Mutations in an antibody Fv modelled against Hyphomicrobiales lysozyme

Target, lysozyme from Hyphomicrobiales: MRKCLAAPDAVPDKPYVAFLSLSYNIGTGAFCGSTVARRANAGDFRGACNAIPMWNRAGGQVVPGLINRRADEQRLCLEGTR

Starting Fv, numbered sequentially along each of VH and VL: VH: QVQLKQSDAELVKPGASVKISCKASGYNLNESRMHWVKQKPEQGLDWIGYIFPVEDFIKYNEKFKDKVTLTADKSSSTASMHLNSLTSEDSAVYFCKRSFNHQNYWGQGTTLTVSS VL: DILMTQSHKFMSTSVGDRVSITCKASQDVKNYVAWYQQKPGRSPKVLIYSATNRYTGVPDRFTGSGSGTDFTLTISNVQSEDLTDYFCQQALRAPRTFGVGTKLELK

Here is the predicted structure of the unmutated complex.
Amino acid sequence: MRKCLAAPDAVPDKPYVAFLSLSYNIGTGAFCGSTVARRANAGDFRGACNAIPMWNRAGGQVVPGLINRRADEQRLCLEGTR
Amino acid sequence: QVQLKQSDAELVKPGASVKISCKASGYNLNESRMHWVKQKPEQGLDWIGYIFPVEDFIKYNEKFKDKVTLTADKSSSTASMHLNSLTSEDSAVYFCKRSFNHQNYWGQGTTLTVSS
Amino acid sequence: DILMTQSHKFMSTSVGDRVSITCKASQDVKNYVAWYQQKPGRSPKVLIYSATNRYTGVPDRFTGSGSGTDFTLTISNVQSEDLTDYFCQQALRAPRTFGVGTKLELK
């Protein structure tokens, strides 16, 4: 994950933990190509947090468990942006 | 309430090693970086590094990488800084600090005096 | 390492005045600058994060401004408790370097 972040030491603590959780679940390659990573690298951490819920599918299907996990990750992320 | 309580002041001889501890209460040590900062009298602040327990990651200031080892013990909620091969240049006040929810928490400081 | 330069080690002011403390980064640090206040014998206290945002509980008289390489902490309506030390810090890249500080004194 750190390798695809432009300034990993500048990412706030809670967004960082949320991004790590997401990257662990969806894979580093998917995270690095994601809107979450792009917005984080632009310094838009709130926008990065709001892109987390997009990752709710497995095998082309919406998975309710992923919806819940993304919502928890997004909530943690947003706590660290305000 | 979030608190960072540091270990007591130390008076040690040159060549010795010392451990400065920072006990965190009121939050999960795992969820945030713990930073360490050095302040010598009449001098500025030097950032030493941080430990991020969530991924066991440690970032050191290159200036301190051979002097300092950072550790964290999640079970006791304690972060520690070990300084080796002490000299008079290591005499300073050392702080642990963290940022959380747009608040910044500093330990009270630990004074280290290295004297023969 | 990114050098943070505070050009004035000492500044004199009076209660009620407006004072501006400056800090210059040797490289573009975007908005990743914090300002700290430190009273003698005490731990530093953060005032400003991300160059312009006040931390919770910081009085409105403290204002951060700037981006890139040039940053300013402005204290309007200076109070007697404000006559102490102020440090800038960049947080973009490790090591997170500090300025040497500016001591605000009574004129």

The structures and binding effects described here are computed rather than measured, and may be mistaken.

1. The first round makes VL Y55H in CDR-L2, where the tyrosine has no consistent contact with the target. The variant ranks level with the starting design, which remains the incumbent. The histidine also stays clear of the target, probably explaining why the exchange matters so little.

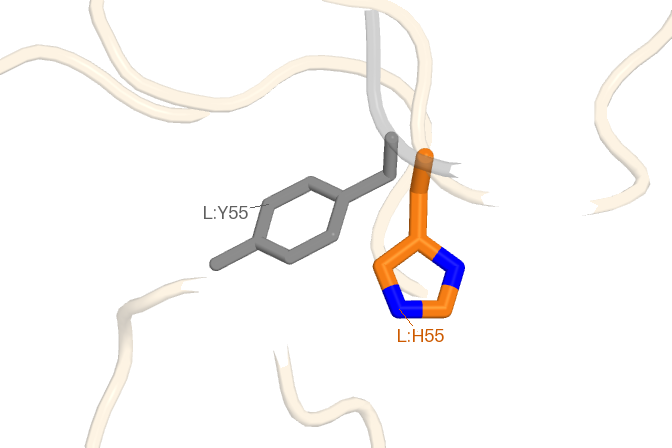
VL Y55H, with the old side chain gray and the new one orange; target residues, blue in the close-ups, are too distant to appear here. Each close-up shows one of several predicted models, with close polar atoms joined by dashes; the description keeps to bonds found in a majority of the models.

2. VH E31Y replaces a CDR-H1 glutamate that only grazes target D13 and V17. Predicted affinity is essentially unchanged, and the incumbent stays. The tyrosine lies against target V17, and VH R33 is no longer close to the similarly charged target R2. The added hydrophobic contact may be too peripheral to matter.

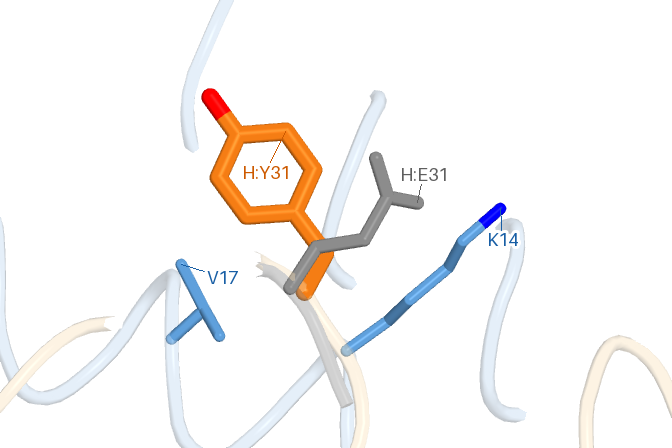
VH E31Y beside target K14 and V17.

3. This round combines VH R33K, F57W and F100L. VH R33, in CDR-H1, forms a salt bridge with target D13 and hydrogen-bonds to the backbone of target P8 and V11. VH F57 rests on target R2, and VH F100 skims target K14. The variant ranks far worse and is discarded. No reliable binding geometry emerges. Lysine probably cannot reproduce the branched hydrogen bonding of arginine, although any of the mutations could be responsible.

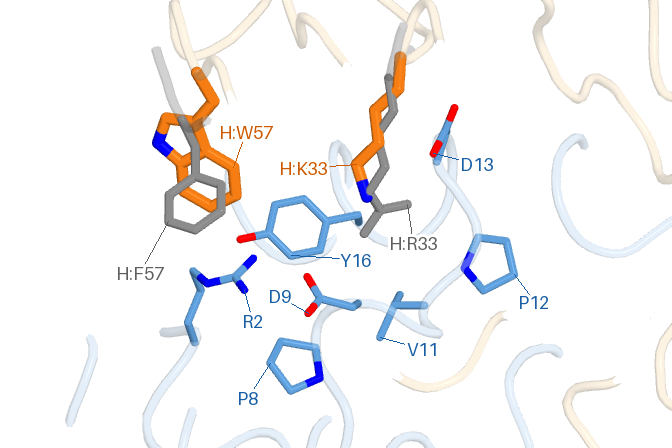
VH R33K and F57W with target residues including R2, P8, V11 and D13.

4. VH E31R, S99G and H102Y enter together. VH E31 lightly touches target D13 and V17. In CDR-H3, VH S99 grazes target D13, while VH H102 contacts target T81 and R82, hydrogen-bonding to the latter's backbone. The ranking hardly moves, so the incumbent is retained. VH R31 now meets target V17, VH G99 still grazes target D13, and VH Y102 shifts to target P12. VH Y50 loses its packing against target D9. These changes may be individually minor or may cancel.

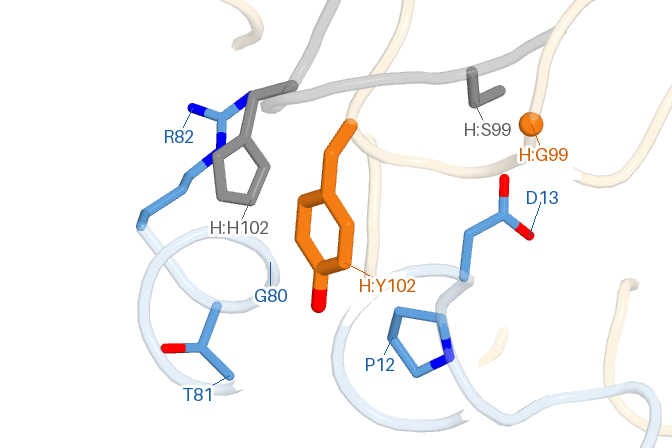
VH H102Y and S99G with target P12, D13, G80, T81 and R82.

5. VL L92T alters a CDR-L3 leucine in marginal contact with target A7 and A10. Predicted affinity falls, and leucine is kept. Threonine touches the same alanines just as lightly, so the contacts do not explain the loss. A larger, nonpolar side chain may simply suit this patch better.

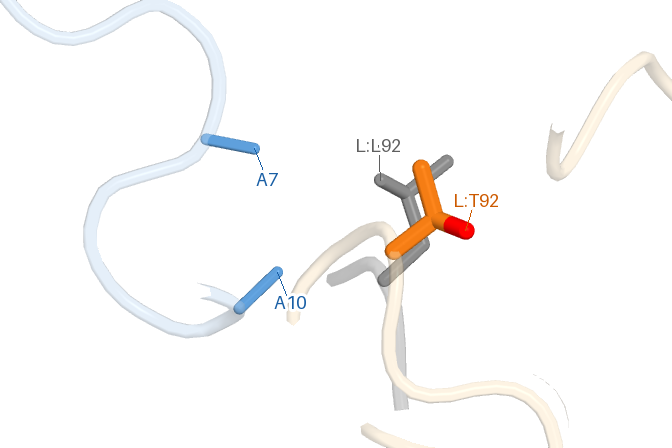
VL L92T near target A7 and A10.

6. VL R96Q changes a CDR-L3 arginine that hydrogen-bonds to the backbone of target D9. The variant ranks better and becomes the incumbent. Glutamine makes no persistent target contact, and VH R33 no longer sits near target R2. That separation also occurs without benefit in rounds 2 and 4, so it is an incomplete explanation. Possibly, holding the VL arginine's charge at the interface costs more than its hydrogen bond returns.

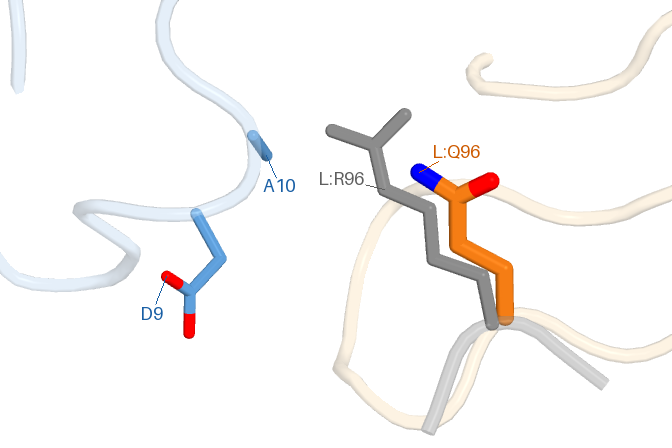
VL R96Q with target D9 and A10.

7. With VL R96Q in place, VH E31R is tested alone, again replacing the glutamate that brushes target D13 and V17. Predicted affinity holds steady, and the mutation is not adopted. Arginine leans on target V17, as tyrosine does in round 2. Acidic, aromatic and basic residues fare alike, suggesting a permissive position.

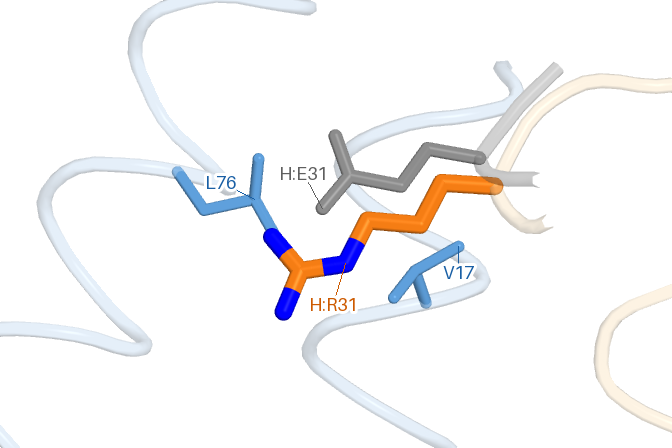
VH E31R beside target V17 and L76.

8. VH F52T replaces a CDR-H2 phenylalanine that lies across the helical target residues D13, Y16 and V17. The modelled interface deteriorates, leaving the incumbent in place. Threonine reaches only target Y16, while VH V54 loses target L20 and VL Y32 loses target F45. New packing by VH E31 on target L76 and VH R33 on target Y16 does not compensate. The short side chain probably covers too little of the helix.

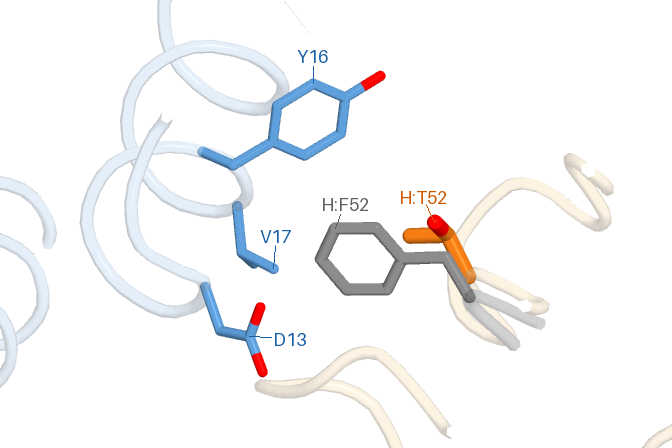
VH F52T against target D13, Y16 and V17.

9. VH F52D puts aspartate in place of the same ring, which covers target D13, Y16 and V17. Predicted affinity falls sharply, and the variant is dropped. The Fv cannot be placed on the target with confidence. Aspartate presumably adds to the loss of hydrophobic bulk by bringing a negative charge next to nonpolar surface and target D13.

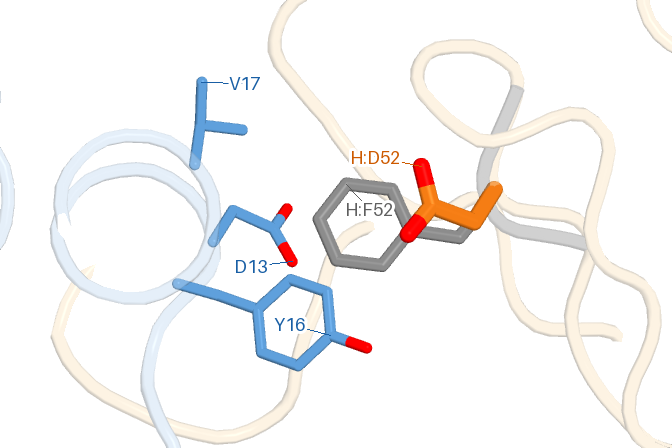
VH F52D with target D13, Y16 and V17.

10. VL Y49L changes a framework tyrosine that rests against target R82. The variant ranks about the same and is not carried forward. Leucine has no lasting contact with the target, which suggests that this packing on the terminal arginine contributes little.

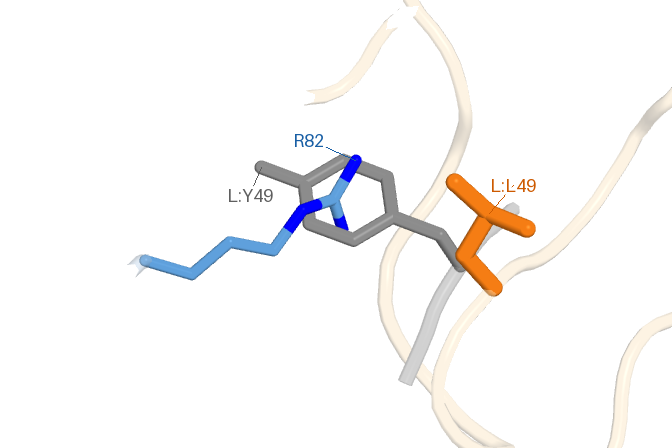
VL Y49L near target R82.

11. This round joins VH F52M and F57L with VL Y32T. VH F52 covers target D13, Y16 and V17, VH F57 contacts target R2, and VL Y32, in CDR-L1, sits against target A10 and F45. The modelled interface deteriorates severely, and none of the mutations is kept. VH M52 retains only target Y16, VH L57 still meets target R2, and VL T32 disengages. Packing between VH K59 and target D9 disappears, as does a hydrogen bond from VH S99 to target D13. Reduced aromatic surface is a likely cause, but the individual effects cannot be separated.

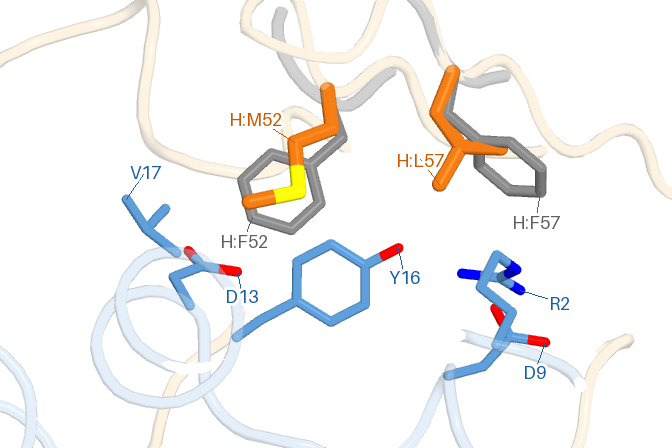
VH F52M and F57L with target R2, D9, D13, Y16 and V17.

12. VH F57E substitutes glutamate for the CDR-H2 ring lying on target R2. The variant ranks far below the incumbent and is set aside. Glutamate does form a salt bridge with target R2 and a hydrogen bond to target Y16. However, VH Y50 loses its hold on target D9, and VH E55 loses its hydrogen bond to target Y16. The new polar contacts, including a backbone bond from VL A94 to target D9, appear to be worth less than the ring and the network around it.

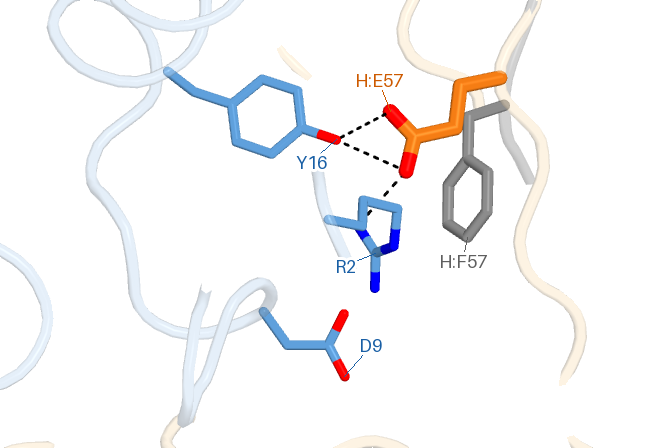
VH F57E among target R2, D9 and Y16.

13. VH H102L replaces a histidine that, in the incumbent, contacts target R82 and hydrogen-bonds to the backbone of target E79. There is no appreciable change in predicted affinity, and histidine stays. Leucine keeps the packing without the hydrogen bond. Together with round 4, this suggests that the histidine's polar contacts are dispensable.

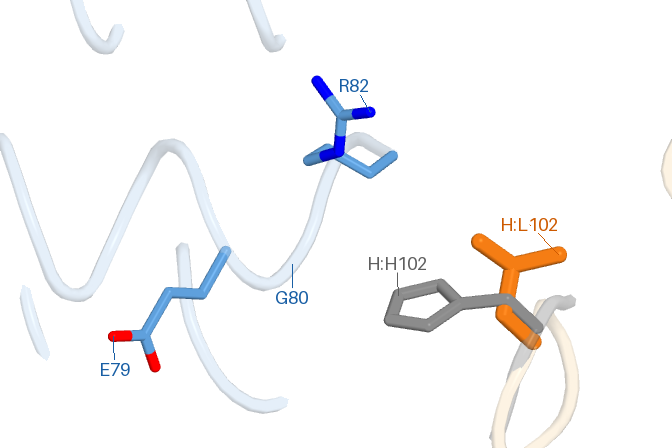
VH H102L beside target E79, G80 and R82.

14. VH Y50D exchanges a CDR-H2 tyrosine that both packs against and hydrogen-bonds to target D9. Predicted affinity falls steeply, so the incumbent stands. Aspartate makes no stable target contact, and VH R33 again approaches target R2. A short carboxylate cannot donate the tyrosine's hydrogen bond and is probably repelled by target D9.

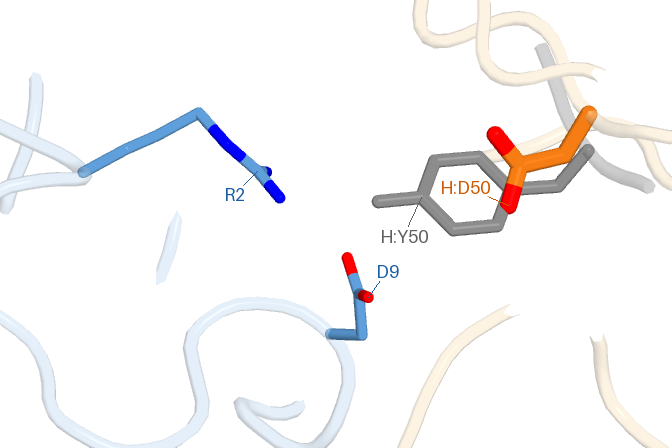
VH Y50D with target R2 and D9.

15. VH S32H and S99G are combined with VL N31K. Both serines, in CDR-H1 and CDR-H3 respectively, hydrogen-bond to target D13 in the incumbent, whereas VL N31 has no regular target contact. Predicted affinity rises, and this variant becomes the incumbent. VH H32 keeps a hydrogen bond to target D13 and adds packing against target D13 and K14. VH G99 only brushes target D13, the backbone of VH R33 loses its bond to that residue, and VL K31 remains unengaged. The histidine's fuller coverage of the helix is a plausible reason for the gain, but no variant isolates it.

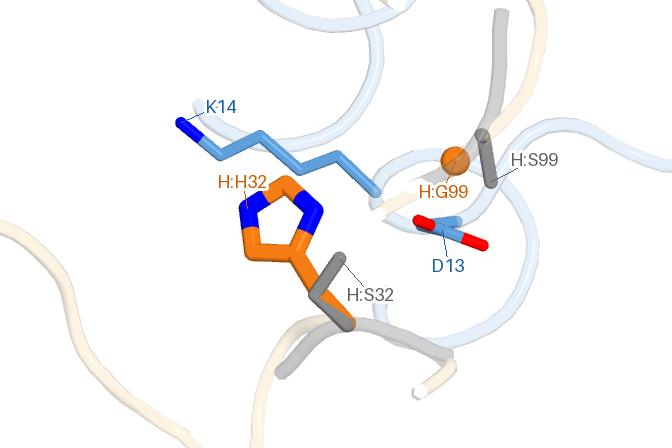
VH S32H and S99G against target D13 and K14.

16. VH F52D, E55A and N101S are introduced together. VH F52 spans target D13, Y16 and V17. VH E55 hydrogen-bonds to target Y16 and lies against it and target L20, while VH N101 skims target P12 and G80. The variant ranks far worse and is rejected. Its bound arrangement is too uncertain to assign contacts. VH F52D alone has a similar effect in round 9 and could account for the loss, leaving the other mutations unresolved.

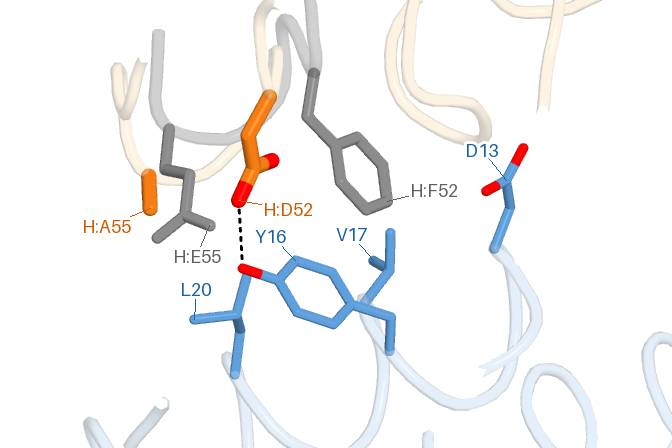
VH F52D and E55A with target D13, Y16, V17 and L20.

The best design is the incumbent from round 15, carrying VH S32H and S99G with VL N31K and R96Q. It ranks better than the starting Fv, and its interface is predicted with confidence.

Its sequence is: VH: QVQLKQSDAELVKPGASVKISCKASGYNLNEHRMHWVKQKPEQGLDWIGYIFPVEDFIKYNEKFKDKVTLTADKSSSTASMHLNSLTSEDSAVYFCKRGFNHQNYWGQGTTLTVSS VL: DILMTQSHKFMSTSVGDRVSITCKASQDVKKYVAWYQQKPGRSPKVLIYSATNRYTGVPDRFTGSGSGTDFTLTISNVQSEDLTDYFCQQALRAPQTFGVGTKLELK

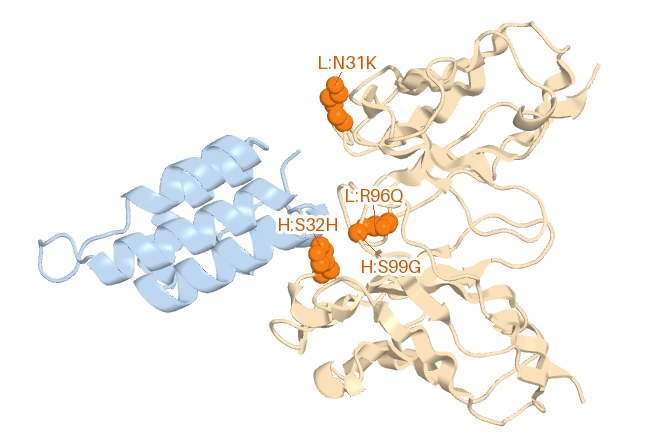
The final complex, with the target pale blue, the Fv pale orange and side chains that differ from the start shown as orange spheres.

Against this target, the predictions favor polar partners for target D9 and D13, surrounded by aromatic packing. Single mutations give the clearest support for a large hydrophobic ring at VH 52 over target Y16 and V17, a hydrogen-bonding tyrosine at VH 50 facing target D9, and phenylalanine rather than glutamate at VH 57 on target R2. Arginine at VH 33 and histidine at VH 32 engage target D13, and tyrosine at VL 32 covers target A10 and F45, although these preferences rest on combined mutations. In CDR-L3, neutral glutamine is favored over arginine at VL 96, and leucine over threonine at VL 92. VH 31, VH 102, VL 49 and VL 55 tolerate the replacements tried. The predictions argue chiefly against shrinking the CDR-H2 aromatic residues or making them acidic, even where a salt bridge is available.